Side-chain edits in a minibinder for a HigA family antidote protein

The starting design was a helical minibinder of 77 residues, modelled against a bacterial HigA family addiction module antidote protein.

Target sequence: MRQLQTVTGDNQHARRKDTPVHPGEILLEDFMKPLGITQYRLAKELHVYPRRVNEIVHGKRAITADTALRLARFLGTSPEVWMNLQAHYDLEVARDSVELQIREEVTPYSV

Starting binder sequence: MTEEERQAREQELIDRGVYLRAQLRRYGPEAFDGVTIEEIREMIDVLDRRPNKGIFARLKEDLEEALRRKEAEEAAQ

Helix 1 of the binder ran from target S78 and V81, past target I26, to the target loop spanning R16 to V21. Helix 4 lay against target F31, L75 and T77. Nothing was measured in a laboratory, and every structure and effect described here was computed. Each variant was made by editing the current lead, meaning the best binder so far, and was compared with it.

The first edit was I55M, in helix 4, where isoleucine rested against target F31 and L75. Carrying I55M, the binder was predicted to bind like the starting design, which remained the lead. Methionine kept both contacts and reached target L35, while binder F56 lost target T77 and binder R58 and D62 drew away from target D30. The gains and losses may have cancelled.

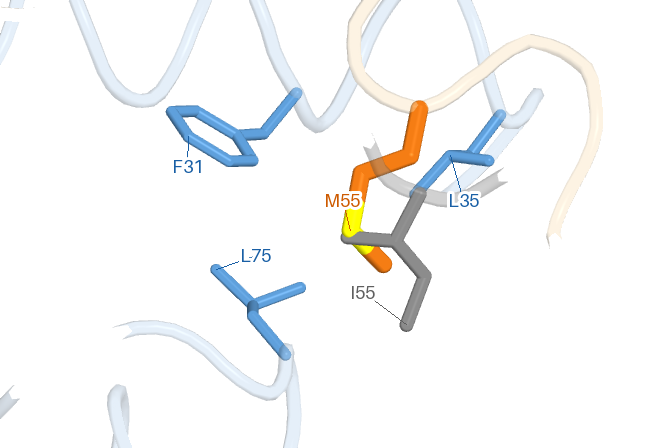
I55M beside target F31, L35 and L75, with the old side chain gray, the new one orange and target residues blue. These views use one predicted model apiece and draw its polar contacts as dashes; the text goes by what most predictions agree on, which may be fewer bonds.

Next came Q11R+R26V+G28I. Binder Q11 touched target S78, and binder G28 grazed target R16. Binder R26 lay along target T19 to V21, hydrogen-bonded to the backbone of that loop, and formed salt bridges with target E92 and D96. As a result of these edits, predicted affinity fell sharply. The variant could not be placed reliably on the target. Losing the arginine's network was a plausible cause, but no edit was isolated.

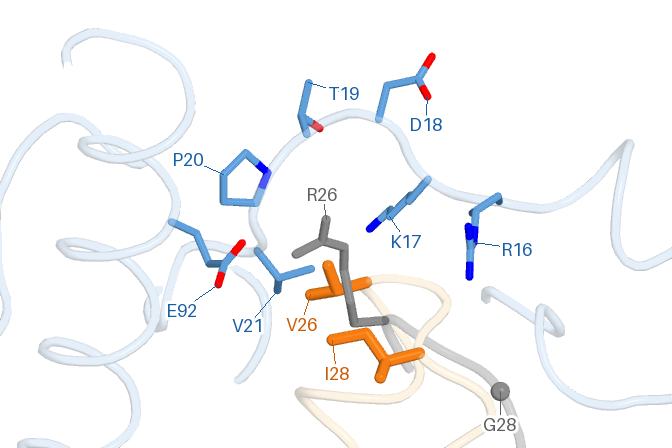
R26V and G28I with target R16 to V21 and E92.

G28S changed only the loop glycine that followed helix 1 and brushed target R16. Its modelled effect on binding was a probable impairment. No dependable pose emerged, so new contacts could not be read. Glycine permits backbone angles that other residues resist, and this turn may have needed that freedom.

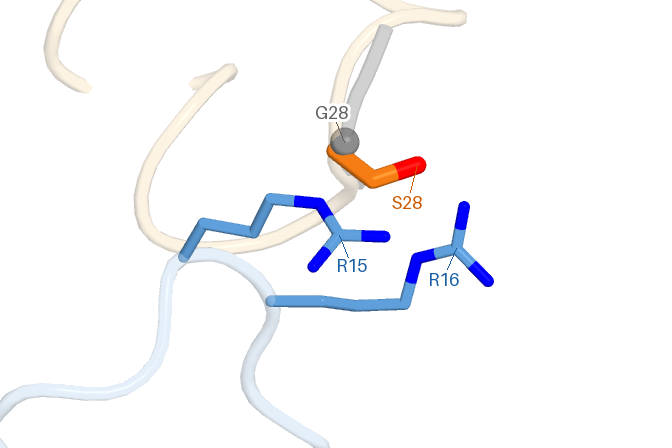
G28S, laid onto the earlier design's pose, near target R15 and R16.

F56Q replaced a helix 4 phenylalanine that leaned on target F31 and T77. With this edit, the binder was expected to bind worse than the current lead, and its position on the target became uncertain. A polar amide was probably a poor substitute for an aromatic ring against target F31.

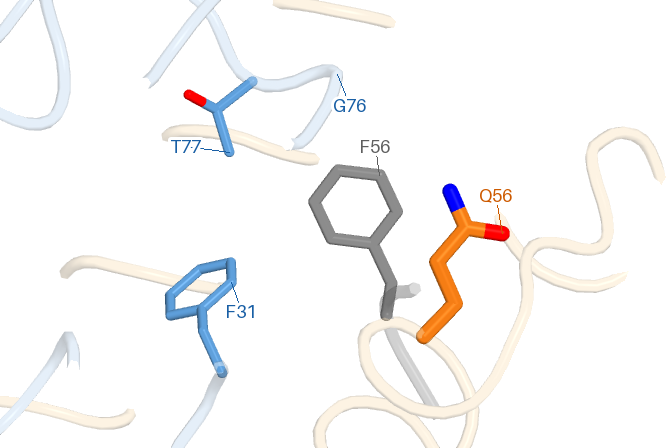
F56Q with target F31, G76 and T77.

G28N put asparagine in place of the glycine at the edge of target R16. As a result, computed affinity decreased, and no trustworthy pose was obtained. Asparagine often stands in for glycine in turns, so the difficulty may have included a lack of room for a side chain.

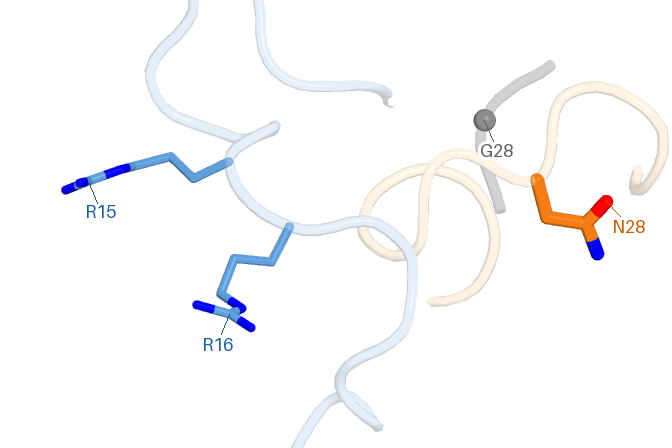
G28N near target R15 and R16.

G28Q tried a longer amide at the same lightly contacting position. The prediction was a probable impairment, again without a reliable placement. Serine, asparagine and glutamine had all fallen short, suggesting that glycine mattered for its small size or flexibility. The starting design was still the lead.

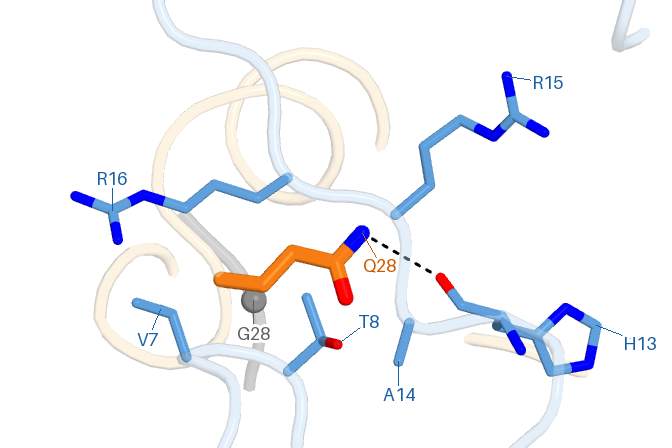
G28Q with target V7, T8 and H13 to R16.

V18M lengthened a helix 1 side chain whose contact was target V81. Carrying V18M, the binder was predicted to bind better, and this variant became the current lead. Methionine retained target V81 and extended to target F31, T77 and W82, apparently filling a largely hydrophobic space beyond the reach of valine.

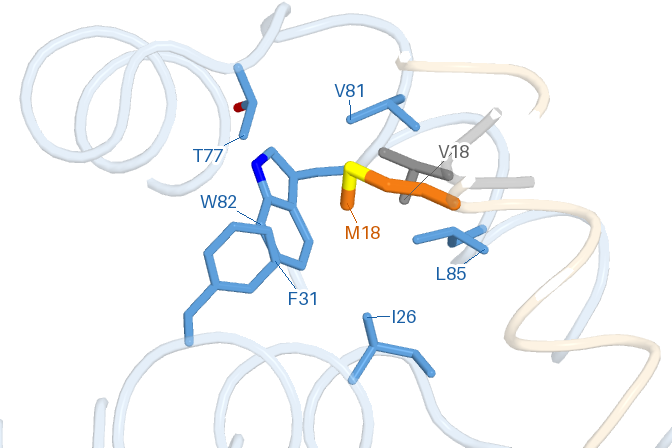
V18M among target I26, F31, T77, V81, W82 and L85.

I55W replaced the isoleucine that, in this lead, touched target F31 and L35. As a result, modelled affinity dropped steeply. Tryptophan met target F31 and T77, but binder F56 lost target F31, binder M18 lost target W82, and binder R50 lost its hydrogen bond to the backbone of target G76. The bulky ring probably displaced its neighbours, at a cost that new contacts with target D30 and P34 did not repay.

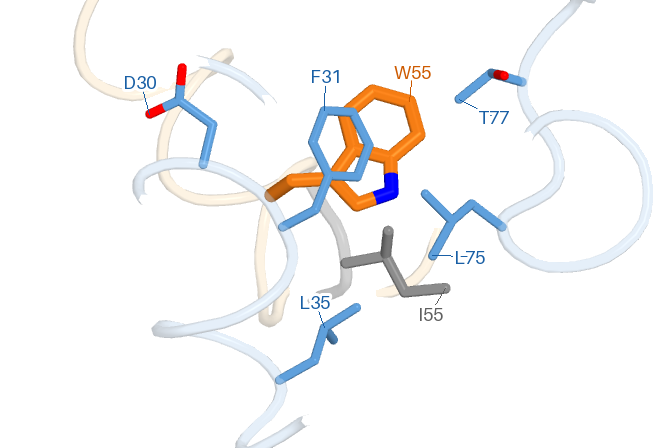
I55W, with the old binder laid onto the new pose, beside target D30, F31, L35, L75 and T77.

I55L exchanged the same isoleucine, against target F31 and L35, for its isomer. The computed verdict was a probable impairment. Leucine touched target F31 and L75, as isoleucine had in the starting design, so the contacts did not explain the decline. The position of the side-chain branch may have mattered.

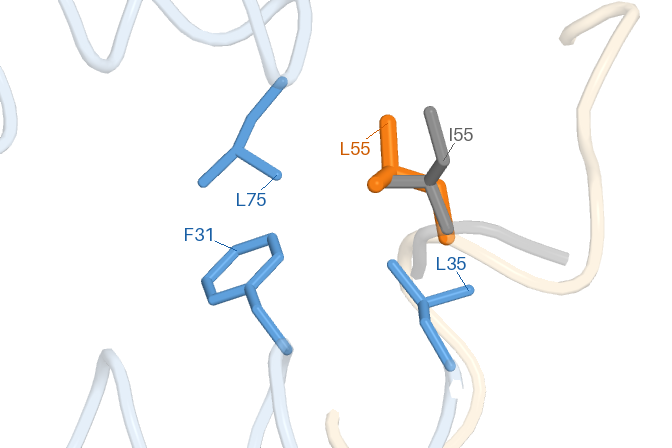
I55L with target F31, L35 and L75.

Y19M removed a helix 1 tyrosine that lay against target H88. With Y19M, the binder was expected to bind better than the current lead, and the edit was carried forward alongside V18M. Methionine kept target H88 and added target N84 and L85. Its flexible chain probably followed this surface more closely than a rigid ring could.

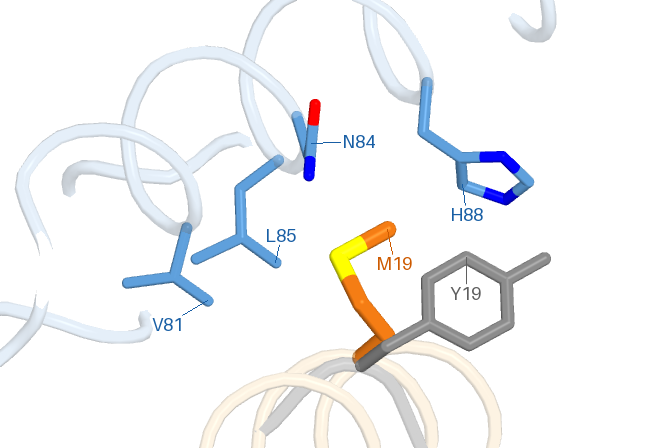
Y19M with target V81, N84, L85 and H88.

Q23R+R25L+R26L altered the end of helix 1. Binder Q23 hydrogen-bonded to target H88, and binder R25 paired with target E25 and touched target E29. Binder R26 engaged target T19, P20, E92 and D96. As a result of the combined edits, predicted affinity decreased greatly, and no pose could be trusted. Leucines cannot form the arginines' salt bridges, a likely cause, although Q23R may also have contributed.

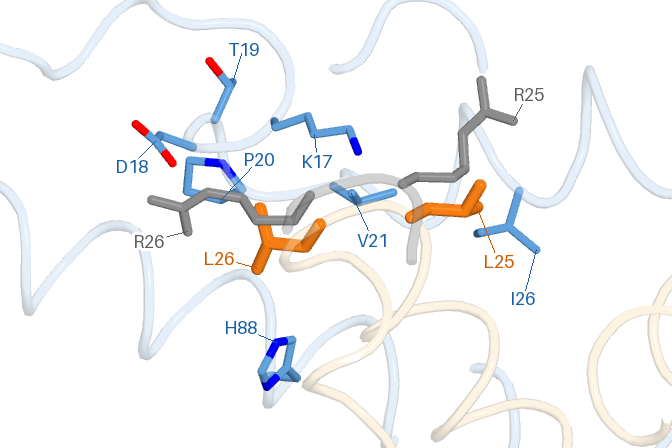
R26L and R25L with target K17 to V21, I26 and H88.

A22I enlarged a helix 1 alanine that sat against target I26. The modelled effect was a probable impairment, and a large one. Isoleucine touched target V21 and L85 as well as I26, while binder Q23 lost its hydrogen bond to target H88. Despite the added contacts, the branched side chain probably wedged apart surfaces that alanine had let meet.

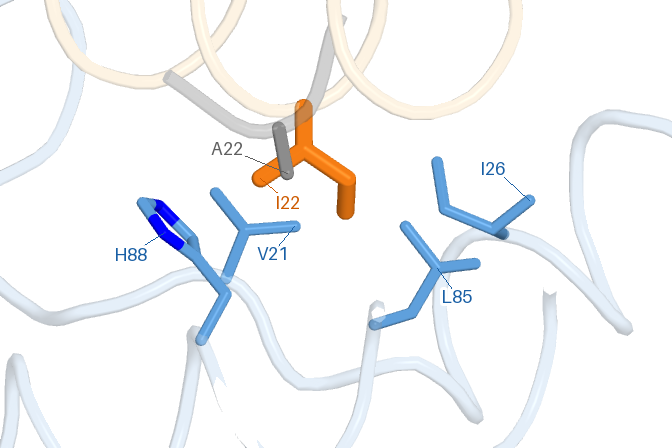
A22I among target V21, I26, L85 and H88.

Q11N+R25K+R26M changed the glutamine beside target S78 and the arginines paired with target E25, E92 and D96. Carrying these edits, the binder was predicted to bind worse than the current lead. Binder N11 had no lasting contact, while K25 kept the salt bridge to target E25. Binder M26 lay against the target loop and H88 and made backbone hydrogen bonds, but could not pair with the acids. That loss may have mattered, though the edits were not separated and binder Q23 also lost its bond to target H88.

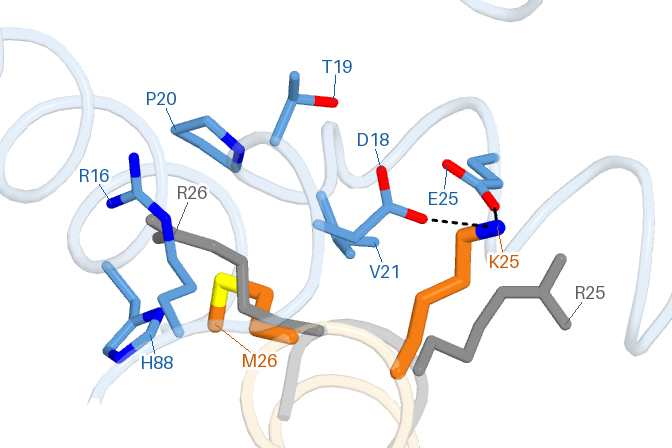
R26M and R25K with target R16, D18 to V21, E25 and H88.

R21M replaced a helix 1 arginine that formed a salt bridge with target D30. As a result, computed affinity increased, and the variant became the current lead. Methionine still touched target D30, and binder R25 took over the salt bridge, while binder R26 lost a hydrogen bond to the backbone of target T19. The handover may have made the arginine dispensable, but it did not clearly explain the gain.

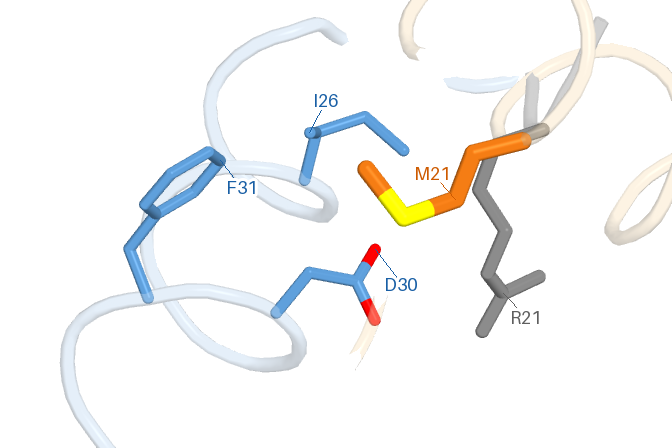
R21M with target I26, D30 and F31.

M18I+G54A+D62I spanned helices 1 and 4. Binder M18 touched target F31, T77, V81 and W82, binder G54 skimmed target L35, and binder D62 sat near the similarly charged target D30. The prediction was a probable improvement, and all three edits were kept. Binder I18 held target F31 and V81, A54 still only skimmed the target, and I62 made no persistent contact. Binder M19 gained target V81 and binder M21 gained target F31, while binder R26 gained a bond to the backbone of target K17 and lost target D96. Relief of charge repulsion, a helix steadied by alanine, or closer packing could each have helped.

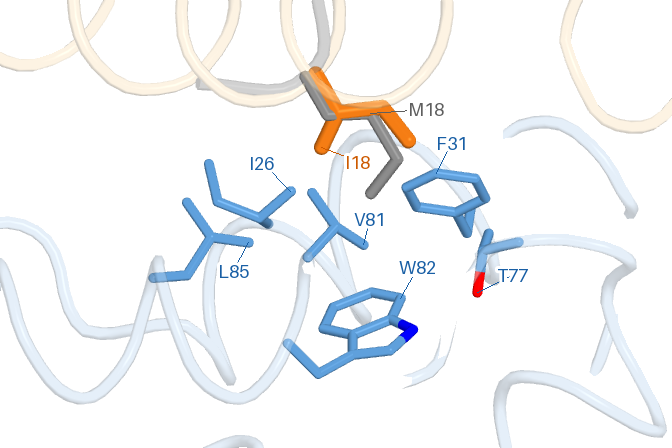
M18I among target I26, F31, T77, V81, W82 and L85.

D15S shortened a helix 1 aspartate that hydrogen-bonded to target S78 and touched target V81. Carrying D15S, the binder was expected to bind far worse than the current lead. Serine bonded to target N84 instead, and the binder shifted. Binder R26 found new polar contacts, but binder M19 lost target V81 and N84, and binder M21 lost target F31. The aspartate had probably held the helix in register.

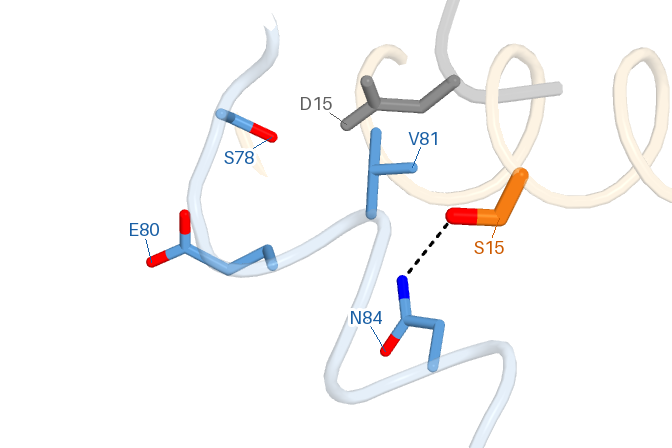
D15S with target S78, E80, V81 and N84.

P29A changed a helix 2 proline that had no consistent contact with the target. After this edit, predicted affinity held, and the lead was unchanged. Alanine made no regular contact either, suggesting that the position contributed little to the interface.

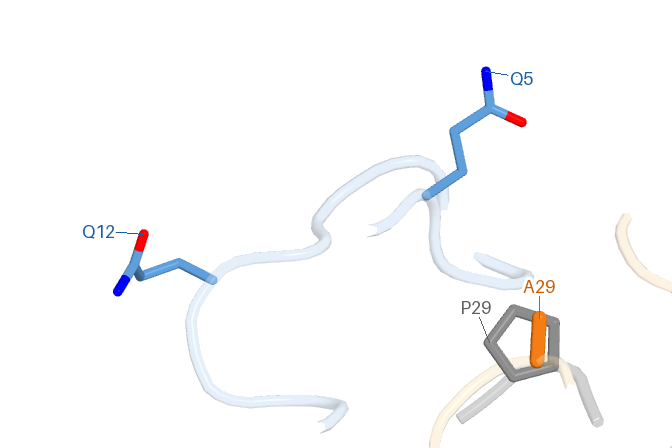
P29A with target Q5 and Q12.

M21R restored arginine where methionine touched target D30 and F31. In the prediction it was a probable wash, so methionine stayed. Arginine regained the salt bridge to target D30 and gave up target F31. Methionine's earlier advantage therefore seemed to depend on the surrounding residues, some of which had since changed.

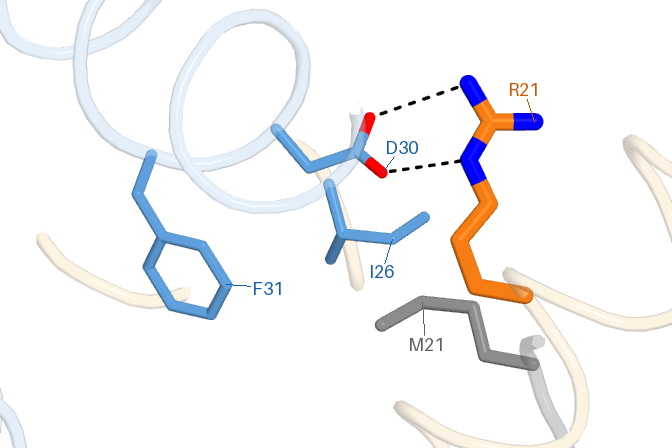
M21R with target I26, D30 and F31.

The best design overall carried V18I+Y19M+R21M+G54A+D62I relative to the start. It was predicted to bind far better than the starting design, with a confidently modelled interface.

Final binder sequence: MTEEERQAREQELIDRGIMLMAQLRRYGPEAFDGVTIEEIREMIDVLDRRPNKAIFARLKEILEEALRRKEAEEAAQ

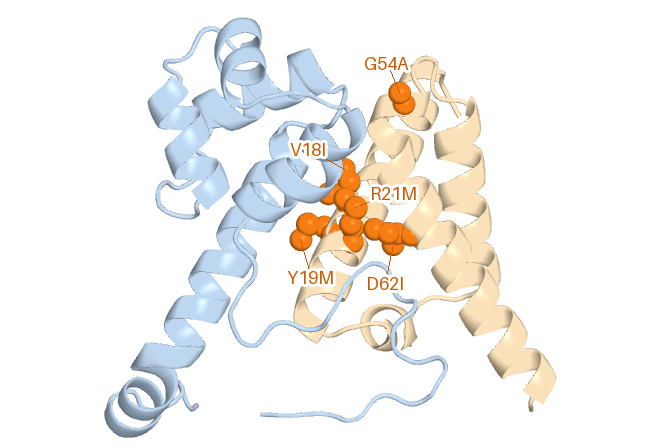
The whole final complex, with the target pale blue, the binder pale orange and side chains that differ from the start as orange spheres.

Against this target, the predictions favored well-fitted hydrophobic side chains over target F31, L75, V81 and L85. On the binder, that meant isoleucine or methionine at 18, methionine at 19, phenylalanine at 56, and isoleucine at 55, where methionine was tolerated. Position 21 accepted methionine or arginine in the final setting. Around this patch they favored polar anchors: binder D15 at target S78 and, on the evidence of combined edits only, binder R25 and R26 at the target loop and the acidic target residues E25, D30 and E92. They disfavored enlarging binder A22 or G28, placing tryptophan or leucine at 55 or glutamine at 56, and shortening D15 to serine, even where such an edit brought new contacts.